The starting design is a 71-residue minibinder directed at a helix-turn-helix domain-containing protein.

Starting design: QHVIRIILDFPDPSGHEDEVLVRISSSRWLGDFAALLANVGRDGTVESMLRLLRRLARRHPDSVTVERLSQ

Target: MSAEIYIKFYVDAVRSGMVADMGAERLQTLLVIASFMNEKGECYPTQWQIAKALGVARETANRRVMRLAKYRWEGKPLIELRKIRNDMGEWVKTIYKILPVSNVSIFK

Predicted structure:
């Protein structure tokens, strides 16, 4: 049985003004991505999984992910994306890394 | 059903922190949760946030629960 995954969110991000600056849409997207962290610390939801969790169309989800990925707080990103390609150069999956500036961490 | 479990961590130098557990089972209310946090501003104390979060949970009891983990 898989252990349930919890998102710890440090309220310092609210008090610093980061959450107000990044806006609710980016925060929602960040939390959705973080919620797909598995027991091994890996985070690679598909665009369809993100869209379903956000309650939006796939194209809208992709746009929101890119807006979050481009966002900078004090010059630093909150997430990183790494696209994994097979030996034929075809895109297979995207791996997300939640960075410390986000004030989000994952635990069991 | 994709349930998102968030622990809001309020820093405490004494080492035992005030934590609030929020469970959200609907994408609609996750947006409301995010908007709540974005609009709280620098007045984001445990008590002020808990008050607002409990109001959200009361409006949507089947989809949002809020529990203070330390007192």
């Amino acid at each position: 049985m898989s252990a349930e995954i919890y998102i710890k969110f440090y309220v310092d991000a609210v008090r610093s003004g980061m959450v107000a600056d990044m806006g609710a849409e980016r925060l929602q997207t960040l939390l959705v991505i973080a919620s797909f962290m598995n027991e091994k610390g890996e985070c690679y939801p598909t665009q369809w999984q993100i869209a379903k969790a956000l309650g939006v169309a796939r194209e809208t989800a992709n746009r929101r992910v890119m807006r979050l990925a481009k966002y900078r707080w004090e010059g630093k990103p909150l997430i990183e994306l790494r696209k994994i390609r097979n030996d034929m150069g075809e895109w297979v999956k995207t791996i997300y890394k939640i960075l410390p500036v986000s004030n989000v961490s994952i635990f069991k | 059903q994709h349930v998102i479990r968030i622990i809001l961590d309020f820093p405490d130098p004494s080492g035992h922190e005030d934590e609030v557990l929020v469970r959200i089972s609907s994408s609609r209310w996750l947006g409301d949760f995010a908007a709540l946090l974005a609009n709280v501003g620098r007045d984001g104390t445990v008590e002020s946030m808990l008050r607002l979060l409990r109001r959200l949970a009361r409006r949507h009891p089947d989809s949002v629960t809020v529990e203070r983990l330390s007192q």

All structures and binding effects described here are computed, not measured.

The binder sits on the target in two ways. Its first strand pairs with a target strand, with binder Arg5, Ile7 and Asp9 making backbone hydrogen bonds to target Ile7, Phe9 and Val11. Its first helix lays Leu30, Phe33, Ala34 and Leu37 against a largely nonpolar surface that includes target Val14, Ala24, Leu27 and Leu31. Salt bridges join binder Arg5 to target Glu4 and binder Glu19 to target Lys8. Each design below is made from, and compared with, the best so far, called the reference.

The predicted outcome of L30I+F33D for engagement of the target is a large loss. In the reference, binder Leu30 rests against target Gln28 and Leu31, and binder Phe33 shares that leucine. The variant cannot be placed reliably, so its contacts are unknown. A charged aspartate is a plausible misfit on a nonpolar patch, although the branched isoleucine may also contribute.

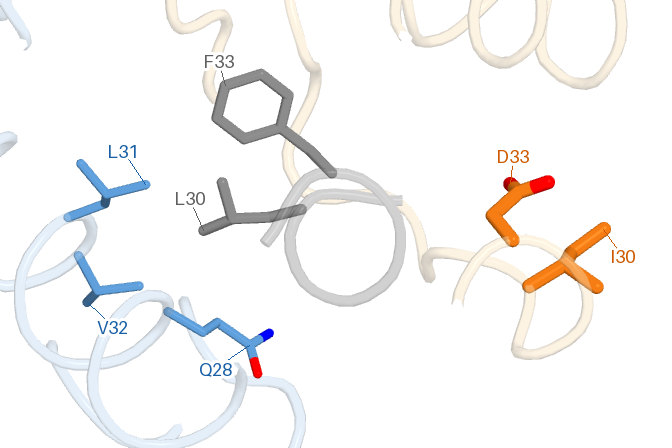
L30I+F33D laid onto the reference pose near target Gln28, Leu31 and Val32, with old side chains gray, new ones orange and target residues blue. In every panel, a dashed line is a polar contact in that particular model; the text follows the consensus of the predictions, so the two can differ.

Here is the call for D9V+P11R+S27A: predicted binding is up. Binder Val9 keeps the aspartate's backbone pairing and its contacts with target Lys8 and Tyr10, and valine generally suits a strand better. Where binder Pro11 leans on target Asp12, arginine forms a salt bridge, also reaching target Tyr10 and making a backbone hydrogen bond to target Arg15. Binder Ala27 preserves the serine's contacts with target Gln28 and Leu54. This comparison alone cannot divide the credit, and all three substitutions enter the reference.

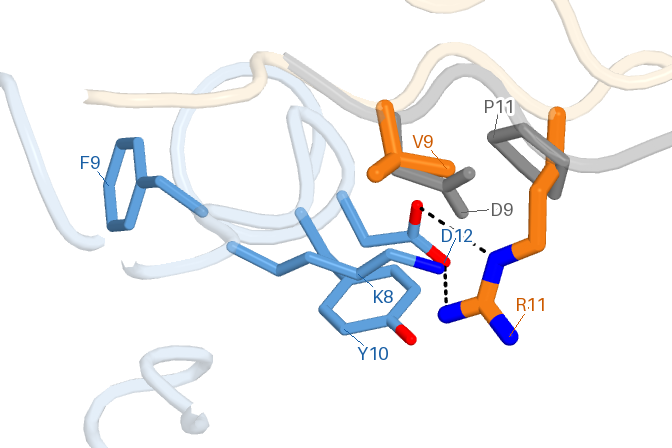
D9V and P11R beside target Lys8, Phe9, Tyr10 and Asp12.

Against the reference, A27M+A34Y+A38Y is predicted to lose on binding. Binder Met27 reaches target Val32 but gives up the backbone hydrogen bond to target Gln28. Binder Tyr34 also leaves that glutamine and bonds to the backbone of target Val19, while position 38 shifts from target Ala24 to Ala20. Meanwhile binder Leu30 and Phe33 lose target Leu31, and binder Leu37 loses target Leu27. Together, the larger side chains may prop the helix away from its seat.

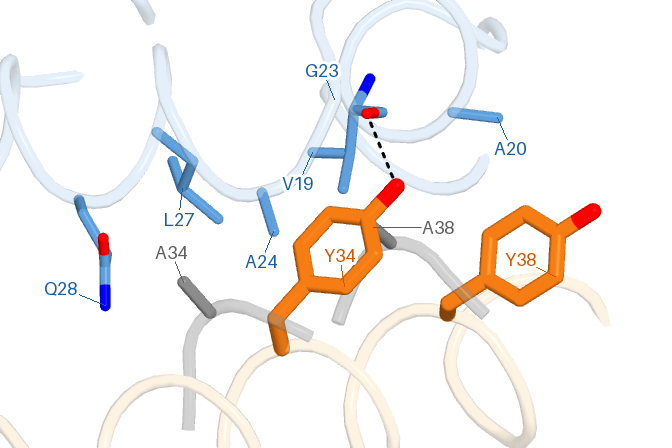
A34Y and A38Y near target Val19, Ala20, Ala24, Leu27 and Gln28.

For R11P, the computed outcome is an improvement. Restoring proline removes the salt bridge to target Asp12 and the contact with target Tyr10. The backbone hydrogen bond to target Arg15 survives, and binder Arg42 settles against that same residue. Proline may hold the end of the strand in a useful shape, worth more than an exposed charge pair. It is carried forward, and the earlier gain now appears to belong to D9V, S27A or both.

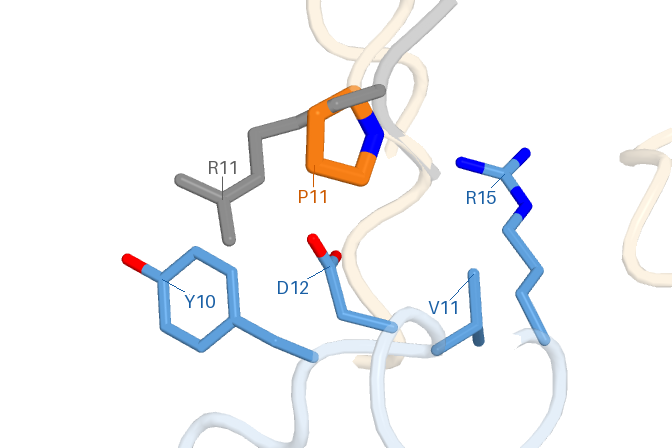
R11P with target Tyr10, Val11, Asp12 and Arg15.

The call for I7Y+L30N+F33W is that predicted binding is sharply down. Binder Tyr7 maintains the strand pairing but lacks the isoleucine's contact with target Phe107. On the helix, binder Asn30 only grazes target Gln28, and binder Trp33 finds no lasting partner. Both thus let go of target Leu31, which binder Trp29 now touches. Nonpolar packing suffers on strand and helix alike, and either could account for the loss.

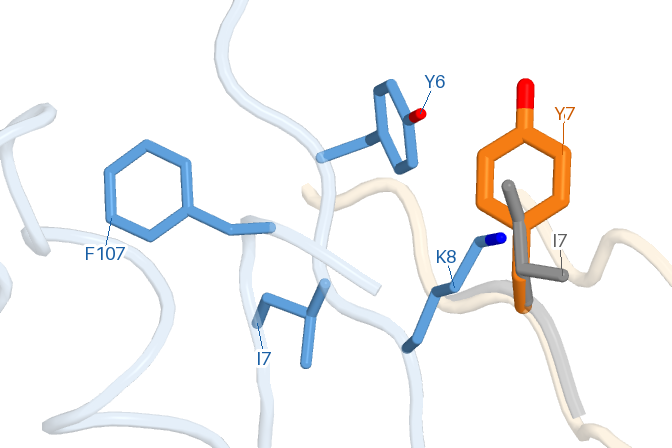
I7Y among target Tyr6, Ile7, Lys8 and Phe107.

Compared with the reference, G31L+G44V likely wins on modelled binding. Binder Gly31 hardly reaches target Gln28, whereas leucine lies against both Ala24 and Gln28 of the target. In the binder's loop, Val44 retains the backbone hydrogen bond to target Arg15 and adds packing with target Val11 and Val14. Nearby, binder Leu37 gains target Val14, binder Ala38 moves from target Ala24 to Val19, and binder Arg42 bonds to the backbone of target Arg15. Both new side chains seem to fill space that glycine leaves empty, and they join the reference as a pair.

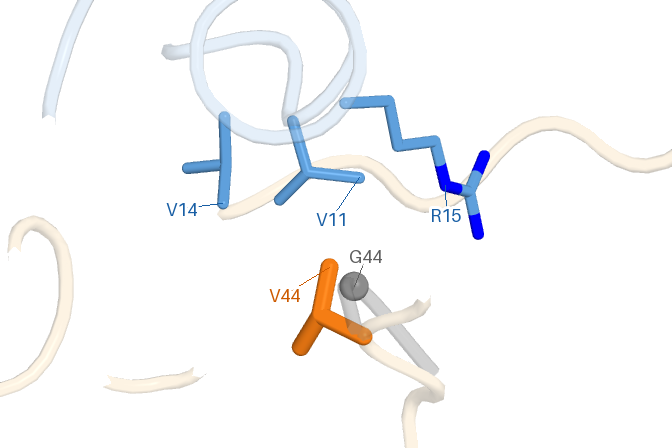
G44V next to target Val11, Val14 and Arg15.

The expected outcome of R5Y+A34Y+R42Y for engagement of the target is essentially no change. Binder Tyr5 still lies against target Glu4 and Tyr6, without the salt bridge. Binder Tyr34 hydrogen-bonds to the backbone of target Val19 and Ala20, while binder Tyr42 drops the arginine's bonds to target Arg15 and Ser16 and touches only target Gly17. Gains and losses may cancel, so tyrosine at position 34 does not always bring a worse design. The reference stands.

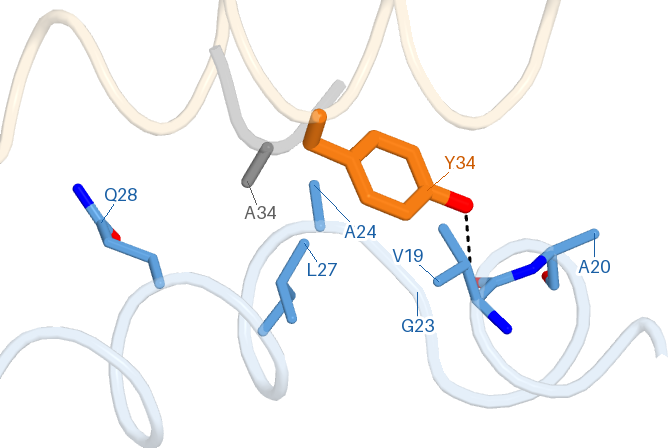
A34Y facing target Val19, Ala20, Gly23, Ala24 and Leu27.

For T65S, the call is that predicted binding is flat. This position lies on the binder's third strand, where neither threonine nor serine keeps up any contact with the target. A conservative change away from the interface has little to act on, and it is not retained.

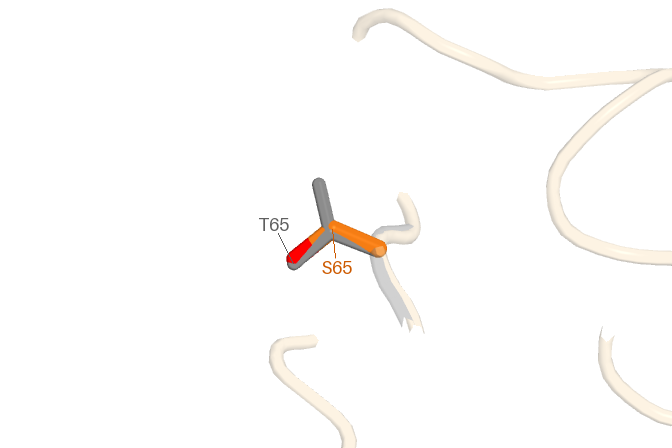
T65S, with no target residue near enough to be drawn.

Against the reference, I7S+A38S likely loses on computed binding. Binder Ser7 keeps the backbone pairing and the contact with target Lys8, but cannot span to target Tyr6 and Phe107 as isoleucine does. Binder Ser38 exchanges packing against target Val19 for a hydrogen bond to the backbone of target Ala24. Binder Leu37 and Val44 also lose some nonpolar contact. The new polar interactions, including a salt bridge from binder Arg23 to target Glu4, apparently do not repay the lost packing.

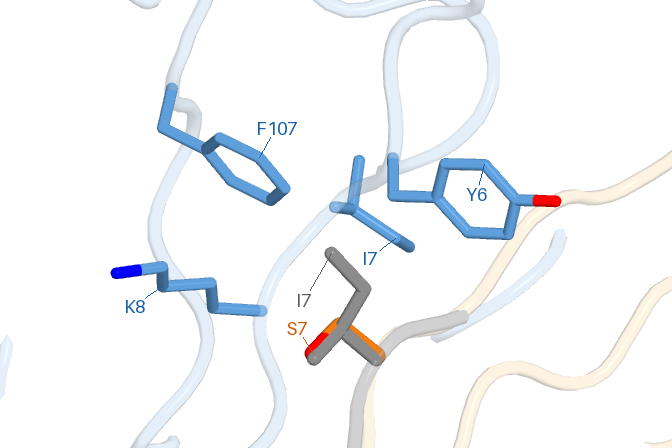
I7S with target Tyr6, Ile7, Lys8 and Phe107.

The modelled outcome of V9I+F10H+V40A is a loss. The substituted residues keep their partners: binder Ile9 lies on target Lys8 and Tyr10, binder His10 on target Val11, and binder Ala40 just brushes target Val14. Elsewhere, target Lys8 loses binder Ile7 and Glu19, and target Val11 loses binder Val44. The more polar histidine may suit a valine neighbour less well than phenylalanine does, but the contacts single out no cause.

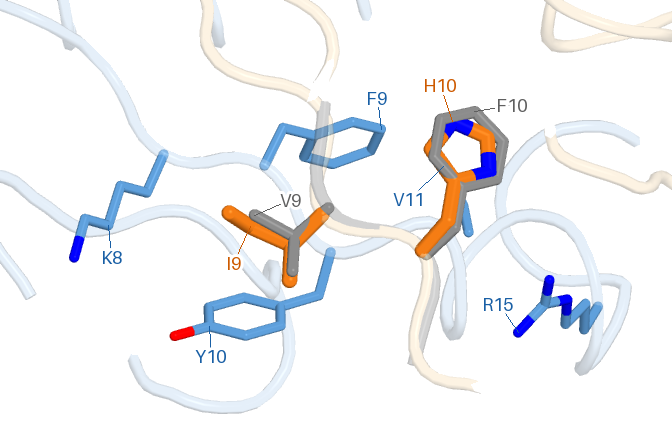
V9I and F10H along target Lys8, Phe9, Tyr10 and Val11.

Here is the call for V9F+A35W: expected binding is about level. Binder Phe9 keeps the valine's contacts and extends to target Phe107, and binder Trp35 rests on target Ala24, which alanine scarcely reaches. Target Lys8 again loses binder Ile7 and Glu19, perhaps offsetting the added packing. Both positions seem to have room for an aromatic ring, but neither substitution is carried forward.

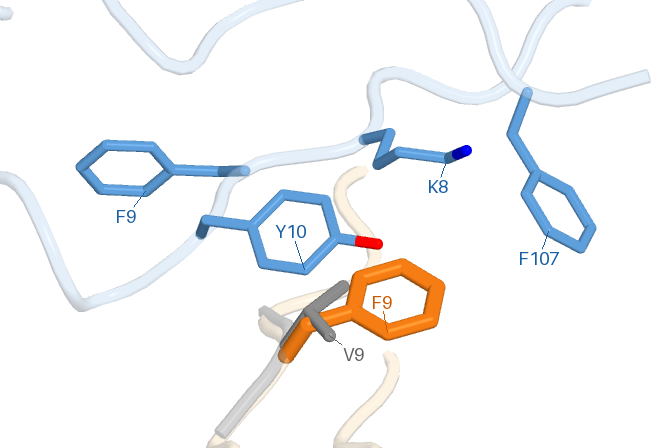
V9F near target Lys8, Phe9, Tyr10 and Phe107.

Set against the reference, L8F is predicted to lose heavily on binding. Leucine and phenylalanine at binder position 8 both meet target Phe9. Around them, binder Ile7 and Glu19 part from target Lys8, and binder Val44 from target Val11. Those same changes accompany a milder loss with V9I+F10H+V40A, so they do not explain the size of this one. The ring may be too bulky for a space that fits leucine. Whatever the mechanism, this single substitution isolates position 8 as sensitive.

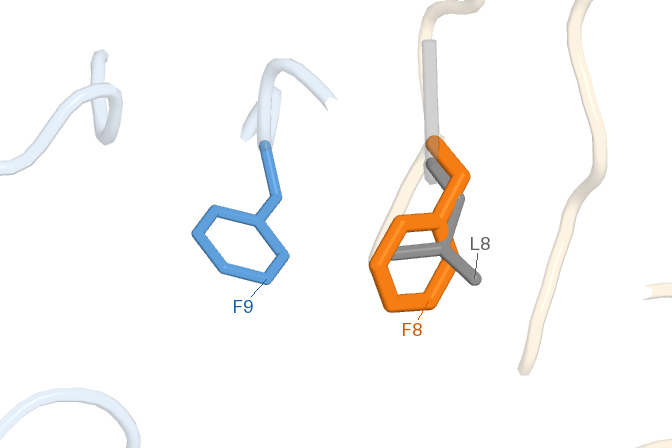
L8F beside target Phe9.

For H2V+I7V+F33W, the computed outcome for engagement is a large loss. Binder His2 hydrogen-bonds to target Ser35 and lies against target Phe36, whereas valine merely skims the serine. Binder Val7 holds target Tyr6 and Phe107 but loses Lys8. Binder Trp33 this time stays on target Leu31, so keeping that contact is not enough to protect the design. Any of the three could contribute.

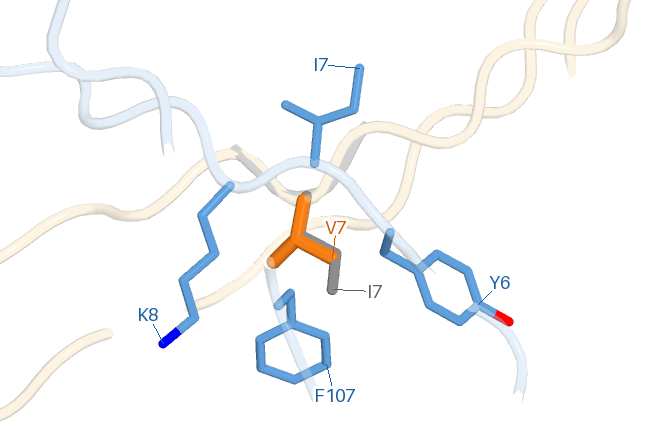
I7V among target Tyr6, Ile7, Lys8 and Phe107.

The call for A35D is that modelled binding is flat. Alanine and aspartate at binder position 35 both make only glancing contact with target Ala24. The position probably faces solvent at the rim of the interface, which would explain why designs with either a charge or a tryptophan here fare about as well as the reference. Alanine stays.

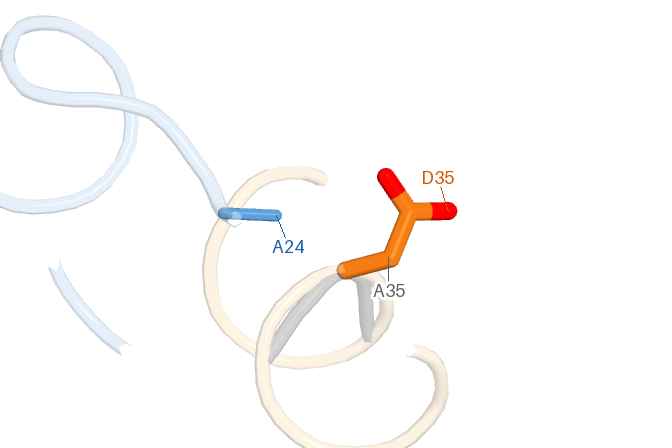
A35D near target Ala24.

Against the reference, I7W+A34W likely loses by a wide margin on predicted binding. Binder Trp7 keeps the strand pairing but misses target Phe107, and binder Trp34 holds target Ala24 and Leu27 but not Gln28. On either side of it, binder Ala27 loses target Leu54 and binder Ala38 loses target Val19. This suggests that bulk disturbs the seating of the helix, though the effects of the two tryptophans cannot be separated.

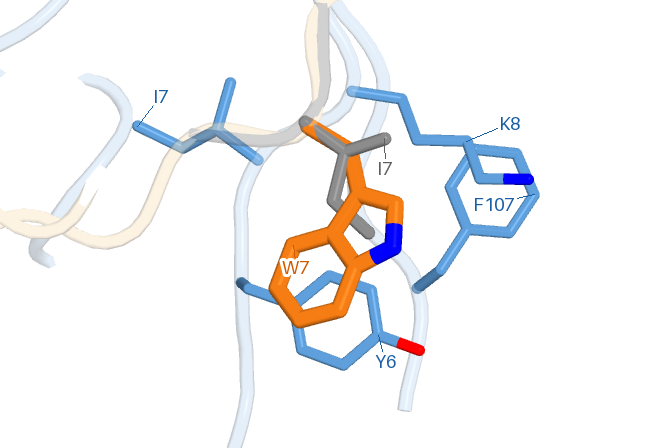
I7W, from I7W+A34W, with target Tyr6, Ile7, Lys8 and Phe107.

The predicted outcome of I7W+G41W+R42Q is a loss. Here binder Trp7 reaches target Lys8 and Phe107 but leaves Tyr6, so again it covers only part of what isoleucine does. Binder Trp41 has no stable contact, where glycine just grazes target Val14. Binder Gln42 keeps target Arg15 but gives up Ser16 and Gly17, and binder Val44 comes away from target Val11 and Val14. A poorer strand fit and a displaced loop are both plausible causes.

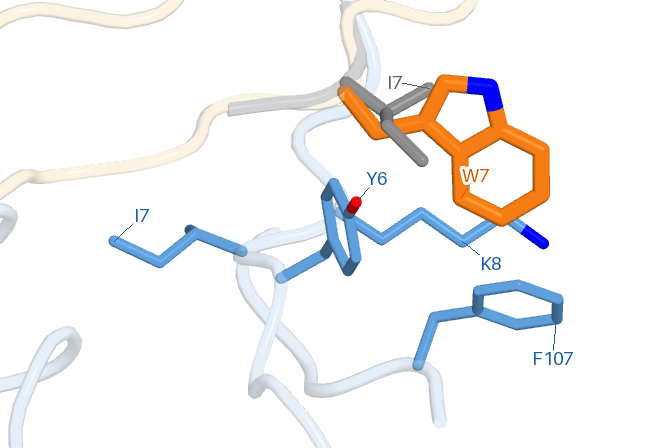
I7W, from I7W+G41W+R42Q, with target Tyr6, Ile7, Lys8 and Phe107.

The best design overall is therefore the start plus D9V+S27A+G31L+G44V. Its predicted binding is far better than that of the start, and its interface is modelled with confidence.

Final design: QHVIRIILVFPDPSGHEDEVLVRISSARWLLDFAALLANVGRDVTVESMLRLLRRLARRHPDSVTVERLSQ

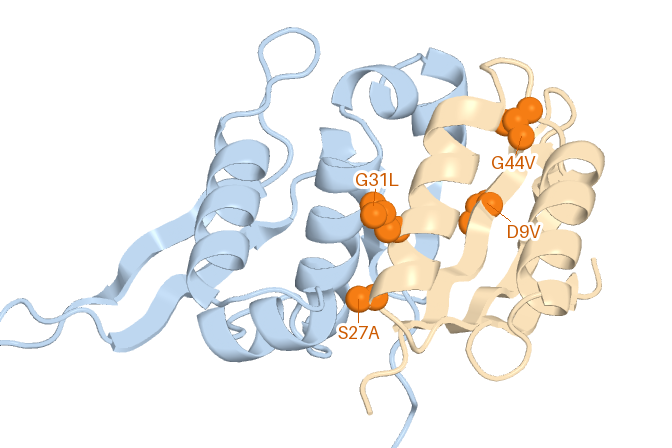
The whole final complex, with the target pale blue, the binder pale orange and the side chains that differ from the start as orange spheres.

The predictions favor a binder that pairs its first strand with target residues 7 to 11 and backs that pairing with well-fitted nonpolar side chains. Binder position 8 prefers leucine to phenylalanine against target Phe9. At binder position 7, isoleucine alone among the residues tried spans target Tyr6, Lys8 and Phe107, and every design replacing it fares worse, although always alongside other substitutions. Valine suits position 9, and proline is favored over arginine at 11.

On the binder's helix, the favored pattern is Leu30 and Phe33 over target Leu31, Leu37 against target Phe9, Val14 and Leu27, and alanine at 27, 34 and 38, where larger residues show no advantage. Binder Leu31 and Val44 are together preferred to glycines, while positions 35 and 65 appear tolerant. The predictions argue against polar residues in the nonpolar patches, against loading the helix face with several bulky side chains, and against assuming that an extra salt bridge or hydrogen bond makes a better design.